# A nanobody at the tryptophan site of a fungal cytoplasmic protein

A tryptophan on a helix, flanked by an alanine and an isoleucine, marks this site on the target, a fungal cytoplasmic protein. The loops around it carry both acidic and basic side chains. All structures and effects on binding described here are inferred by computation, and none has been measured.

Target sequence: MSDTELTNHKRPLTDAVITVRCIKSFEYRTCKNLILQHVNLETTTVGDLKKLCIEKIKTTSGWKPYLNVQFDTLKLYTVAHGHKTMNLIINMEDEDDRLIYSDESAILAWIGVENETEISFFNREQYEVYKKNPDMKW

Starting nanobody: QVQLVESGGGLVQAGGSLRLSCAASGFIGNIKAVAWYRQAPGKEREWVAAILIRYGLTKYADSVKGRFTISRDNAKNTVYLQMNSLKPEDTAVYYCYVASLGFYWGQGTQVTVSA

This is the structural model for those sequences.
């Protein structure tokens, strides 16, 4: 077996770009992308990512309409070069919520987050209402 | 349908070796990470080893470092856990865990190490 140490210095893993799709409203399909650069996927947890996003929303101009949303849940939207879902607001291709990142202590790299991954960030209660009737508003 | 099939478990004497396999099929997206977990009777499931498929980066629990090796065969969509110098405390059901588009658990394979 050749030395596995050749993979320990991959720069995209320690210096990733993550797009966070912050959903204000499922009903009106309102969302805005937060671009996070220089994310170290080997040290950043799910909980850390939530905190970073919330701080960026509070401190970046143009996010005022999002300040009233209680953001609490991260869910995979798509991966780099991956299949794009037909739902423009949130990935609904899972029936059992298996795309939700529920373990706050999990380190992003080891749960499959990679450079250029797109992740939805939203309020869980609003999501559960939407999930019951995804087409109720137009 | 997504399937994870673990194999290679069994009964072995202390000091012996086993190789576990986790064969994955039916995944729509690329597999990103594979881990092995184990659960002894009356204990919580614990992480053992993991590999990042794209990078080949591996990581081990302290209790198995130097004895266990995780590896991959991307052509077969299979991950292995080579377990050497087995001890009675390694006795557990071993589970494959896959991160892809979502998270998936295998059914588990029993490893029993007799004194």

Numbering is sequential along each chain and follows no antibody scheme. At the start, the binder's CDR2 loop lies against the tryptophan, W110, and CDR3 meets its neighbour I111, while binder K32 and R54 form salt bridges with target E114. Each mutant is made from the running best and compared with it.

## CDR2 beside target L13

Y55F/G56Y alters adjacent CDR2 residues, and predicted affinity decreases. Binder Y55 rests on target L13 and makes a backbone hydrogen bond to target T7. Phenylalanine keeps the L13 contact, but the hydrogen bond disappears, and the new Y56, like the glycine before it, finds no steady partner. Either mutation could be responsible.

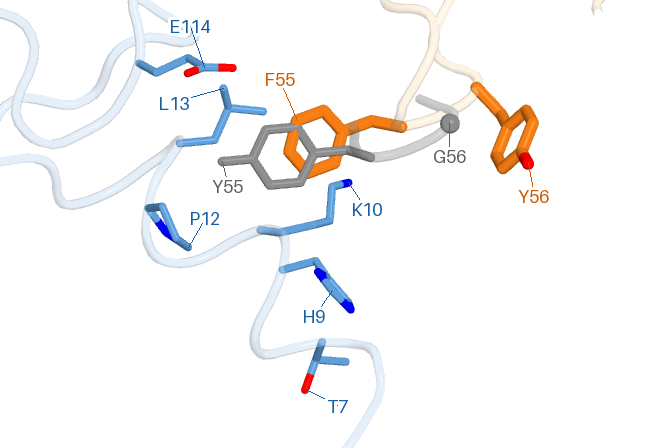
Y55F/G56Y near target T7 and L13, with old side chains in gray, new ones in orange and target residues in blue. Each close-up shows one of several predicted models, with close polar atoms joined by dashes; some don't hold up in repeat predictions, and the text doesn't count them.

With Y55D alone, predicted affinity is far lower. The mutant cannot be placed reliably on the target, so its contacts are unknown. A short, charged aspartate is probably a poor substitute for a ring lying against the nonpolar target L13.

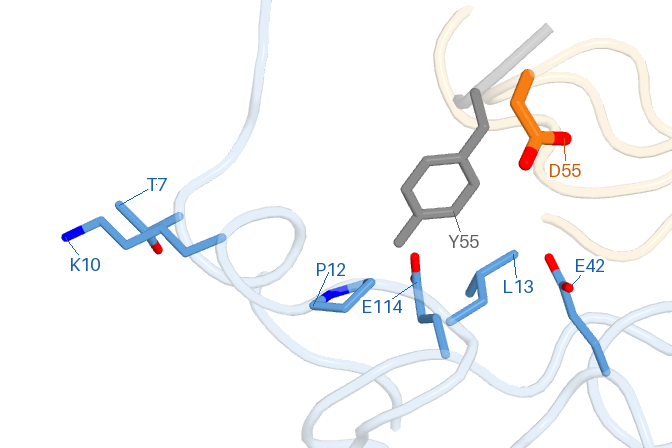
Y55D with target T7, P12, L13 and E114.

## CDR3 and CDR2 around the helix

A99V, in CDR3, increases predicted affinity and becomes the running best. Alanine and valine both touch target I111. As the partner is unchanged, the gain may come from valine's extra methyl groups fitting more closely against it.

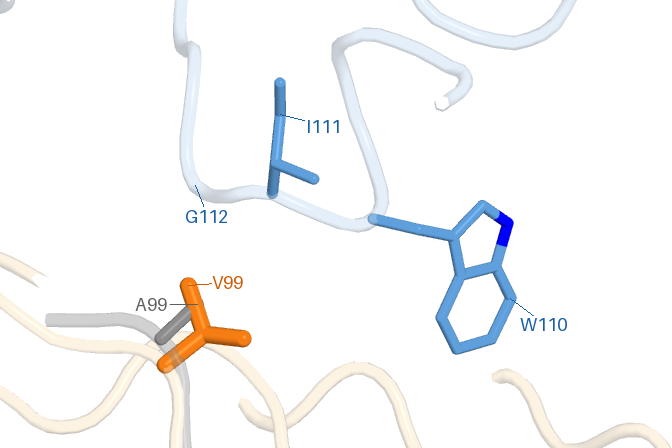
A99V beside target W110, I111 and G112.

Y55F/G102E pairs a CDR2 mutation with one in CDR3, and predicted affinity decreases sharply. Beforehand, binder Y55 lies on target L13 and G102 grazes target R98 and L99; afterwards, no dependable arrangement emerges. Glutamate might seem a natural partner for the arginine, but replacing glycine also adds bulk and restricts the backbone, which this loop may tolerate poorly.

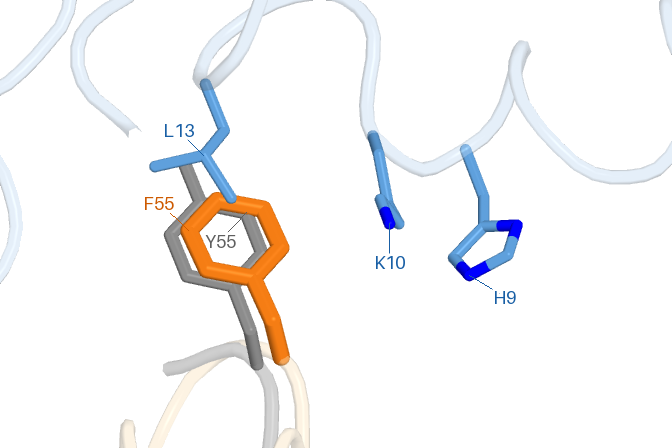
Y55F with target H9, K10 and L13.

Predicted affinity is also much lower for A50G/R54L/G102D, which spans the same loops. Its binding geometry is uncertain, leaving only the old contacts as clues. Glycine removes the methyl group that meets target W110, leucine cannot reproduce the salt bridge to target E114, and aspartate replaces the flexible glycine near target R98.

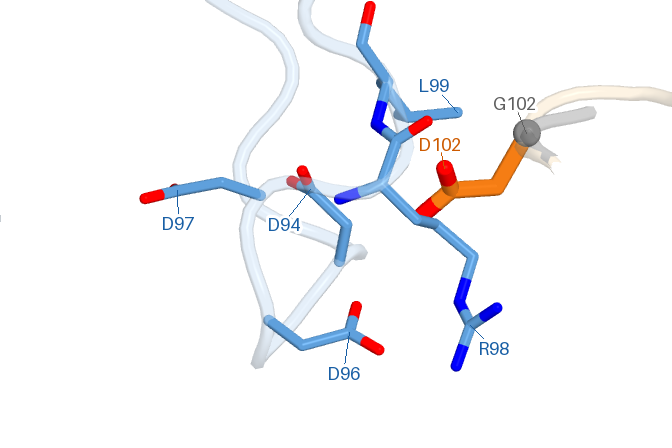
G102D, laid onto the earlier design's pose, near target D96, D97 and R98.

L52F/L57R/K59R, all within CDR2, brings a large decrease in predicted affinity. The original residues all lean on target W110, and L52 also meets target A109. The mutant has no trustworthy modelled position, but larger side chains and added charge could plausibly disturb the fit around the tryptophan.

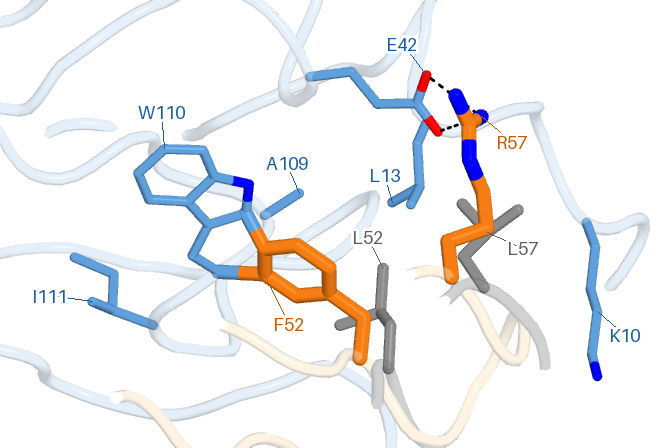
L52F/L57R with target L13, E42, A109 and W110.

A33V/A50I/F103L changes one residue in each CDR, and predicted affinity is higher, making this the running best. Binder V33 now presses against target W110, which alanine hardly reaches, and I50 offers the same ring a larger hydrocarbon surface. L103 retains target I111 but gives up the phenylalanine's contact with target Y101 and its backbone hydrogen bond to target R98.

The surrounding binder residues adjust. L57 and K59 leave W110, with K59 forming a salt bridge to target E42. Framework W47 now meets the tryptophan, and Y97 hydrogen-bonds to its backbone. A snugger nonpolar enclosure for W110 is a reasonable explanation, although no single mutation can take the credit.

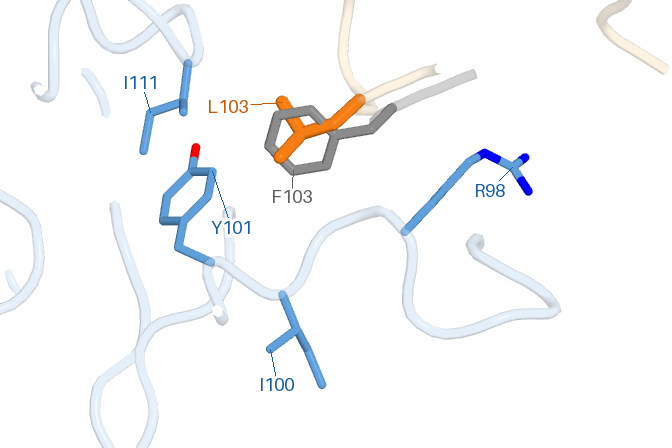
F103L among target R98, Y101 and I111.

## Polar contacts at target E114 and the helix backbone

R54N/V99A shortens a CDR2 side chain and restores the original CDR3 alanine. Predicted affinity increases, and both mutations are carried forward. In place of the arginine's salt bridge, N54 hydrogen-bonds to target E114 and fits against both it and target H9. Binder Y55 also gains contact with E114, while A99 still touches target I111. A compact amide may suit this polar edge better than a long arginine, though its effect cannot be separated from the reversion.

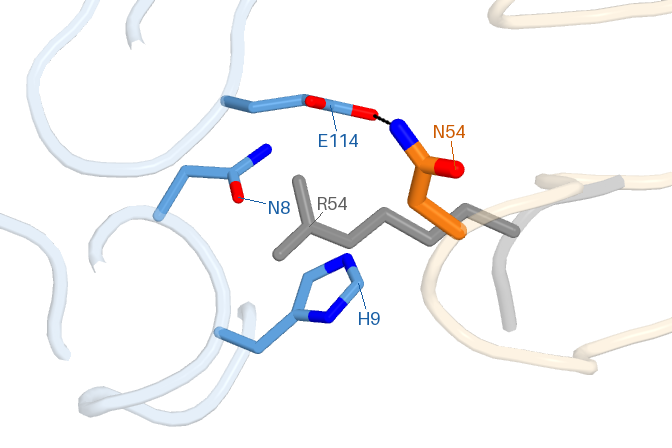
R54N beside target N8, H9 and E114.

Predicted affinity decreases with Y97L, at the base of CDR3. Tyrosine hydrogen-bonds to the backbone of target W110, whereas leucine, shorter and without a hydroxyl, only brushes that residue. Binder N54 also loses contact with target H9. The result suggests that a polar group is useful even beside a hydrophobic patch when it can reach the backbone.

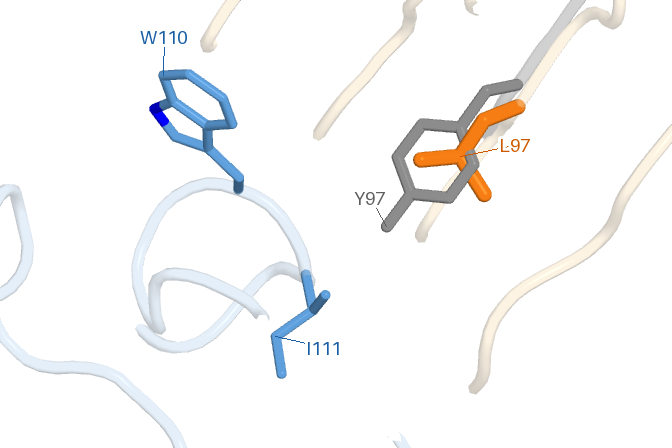
Y97L next to target W110 and I111.

## The flanking loops and the margins of the helix

For I50P/Y55R/G102A, in CDR2 and CDR3, predicted affinity is far lower. In the running best, Y55 contacts target L13 and E114 and hydrogen-bonds to the backbone of target N115. Arginine keeps L13 and bonds to the backbone of target R11 instead, bringing positive charges together. Binder N54 loses its hold on E114.

P50 still touches target W110, and binder A102, K59 and Y97 gain contact with target R98, W110 and I111, respectively. Charge repulsion, the lost E114 contacts or proline's backbone constraints may outweigh those additions.

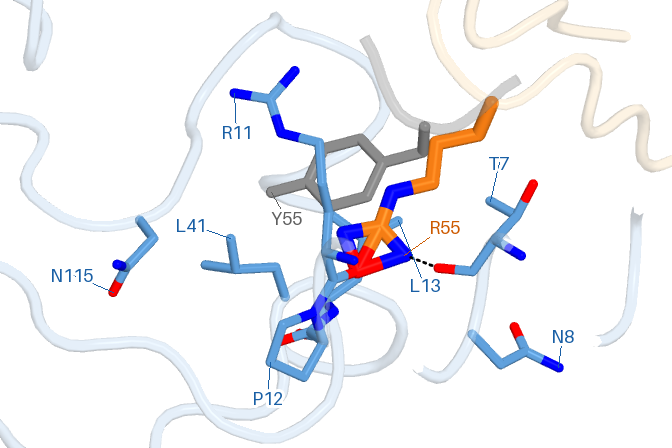
Y55R with target R11, L13 and N115.

The CDR3 mutant S100N/L101I/Y104V lowers predicted affinity greatly. Binder L101 and Y104 originally rest on target H83 and R98, respectively. I101 merely skims R98, V104 has no lasting contact, and N100 is as marginal as the serine it replaces. The nanobody shifts: L57 and K59 return to target W110 and L103 meets R98, but W47 leaves the tryptophan, K32 leaves target G112, and N54 loses its hydrogen bond. The original CDR3 residues may therefore help orient the whole binder.

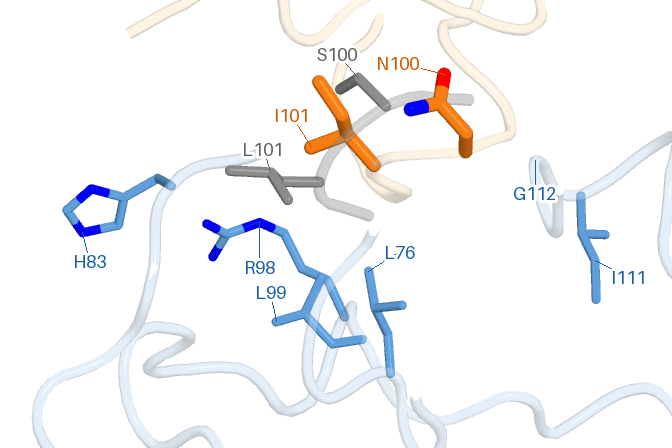
S100N/L101I near target L76, H83, R98 and I111.

A99W puts a large ring in CDR3, and predicted affinity is lower. Tryptophan keeps the alanine's contact with target I111 and extends to target Y101 and G112, while binder K32 loses G112. Since valine is favored over alanine in an earlier background, this position seems to have room for modest growth but not for so bulky a group.

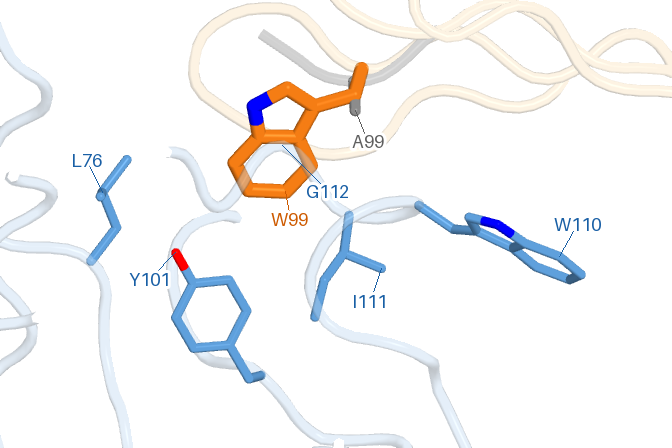
A99W among target Y101, I111 and G112.

Y55H/L103S, in CDR2 and CDR3, leaves predicted affinity about the same, and the running best is retained. Histidine stays on target L13 without the tyrosine's contacts to target E114 and N115. Serine scarcely reaches target I111, where leucine sits firmly, and binder N54 parts from target H9. The contacts do not explain why these losses cost so little.

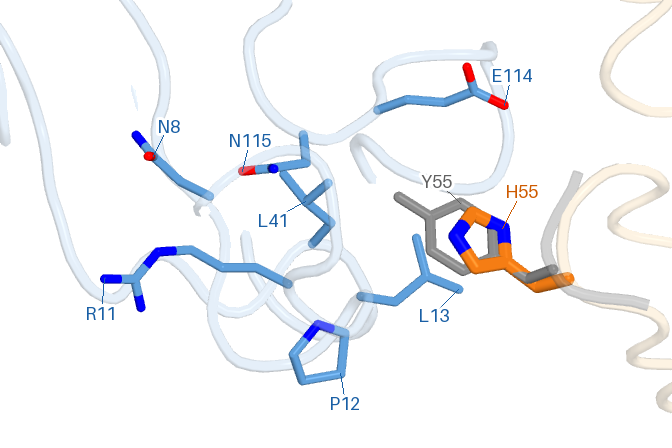
Y55H with target L13, E114 and N115.

With V33T/L57R/G102A, spread over all three CDRs, predicted affinity decreases. T33 preserves valine's contact with target W110 and adds a hydrogen bond to the backbone of target A109. R57 turns a glancing contact with target E42 into a salt bridge, A102 settles against target R98, and binder L101 gains target L76. These apparent gains do not account for the outcome. Burying polar groups or losing glycine's flexibility may carry a hidden cost.

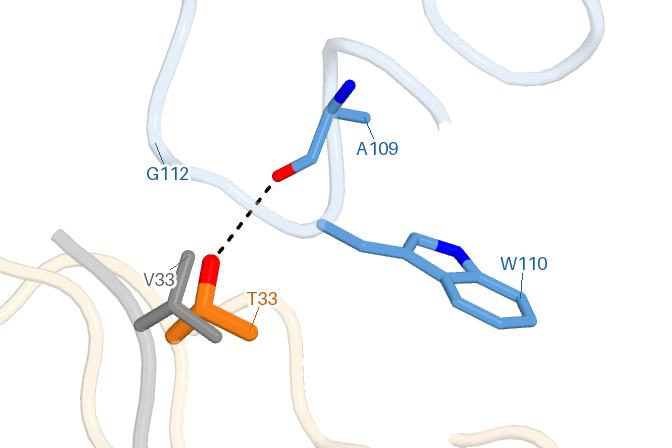
V33T beside target A109, W110 and G112.

G102R, alone in CDR3, gives lower predicted affinity. Where glycine only grazes target R98, arginine lies against it, placing like charges together, and binder Y104 loses its own contact with R98. Repulsion may contribute, but mutants carrying alanine or an acid here also fare worse, albeit alongside other mutations. A need for glycine's small size or flexibility would fit them all.

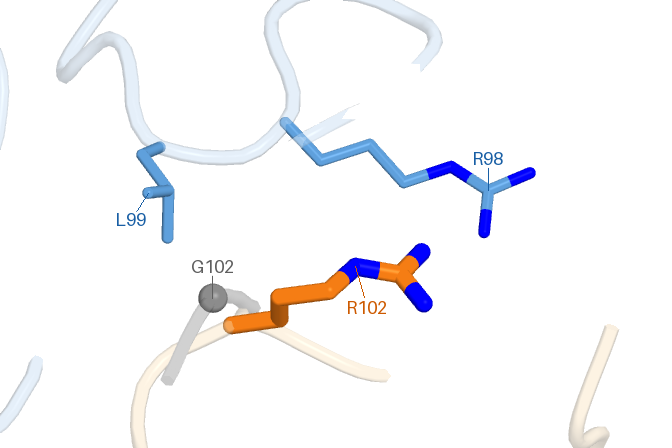
G102R next to target R98 and L99.

## The interface as a whole

The overall best is A33V/A50I/R54N/F103L, with position 99 back at alanine. Its predicted affinity is far higher than that of the starting nanobody, and its interface is modelled with confidence.

Final nanobody: QVQLVESGGGLVQAGGSLRLSCAASGFIGNIKVVAWYRQAPGKEREWVAIILINYGLTKYADSVKGRFTISRDNAKNTVYLQMNSLKPEDTAVYYCYVASLGLYWGQGTQVTVSA

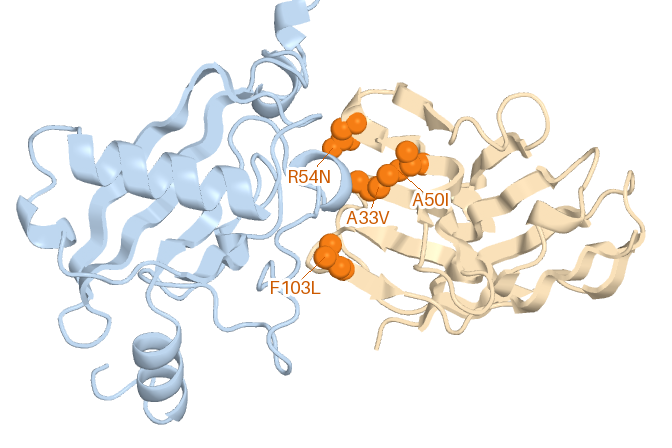
The final complex, with the target in pale blue, the binder in pale orange and side chains that differ from the start as orange spheres.

The predictions favor a binder that surrounds target W110 with nonpolar side chains, here V33, W47, I50 and L52, while Y97 hydrogen-bonds to the tryptophan's backbone. Against target I111, they favor a small hydrophobic residue at binder position 99, whereas position 103 appears more forgiving. Binder L101 and Y104 extend the interface to target H83 and R98.

At the polar rim, the favored design pairs binder K32 and N54 with target E114, and K59 with target E42, and keeps a ring at position 55 over target L13. The predictions argue against a charge at binder position 55, leucine at 97, a bulky ring at 99 and, more tentatively, any replacement of G102, even when the new side chain adds contacts.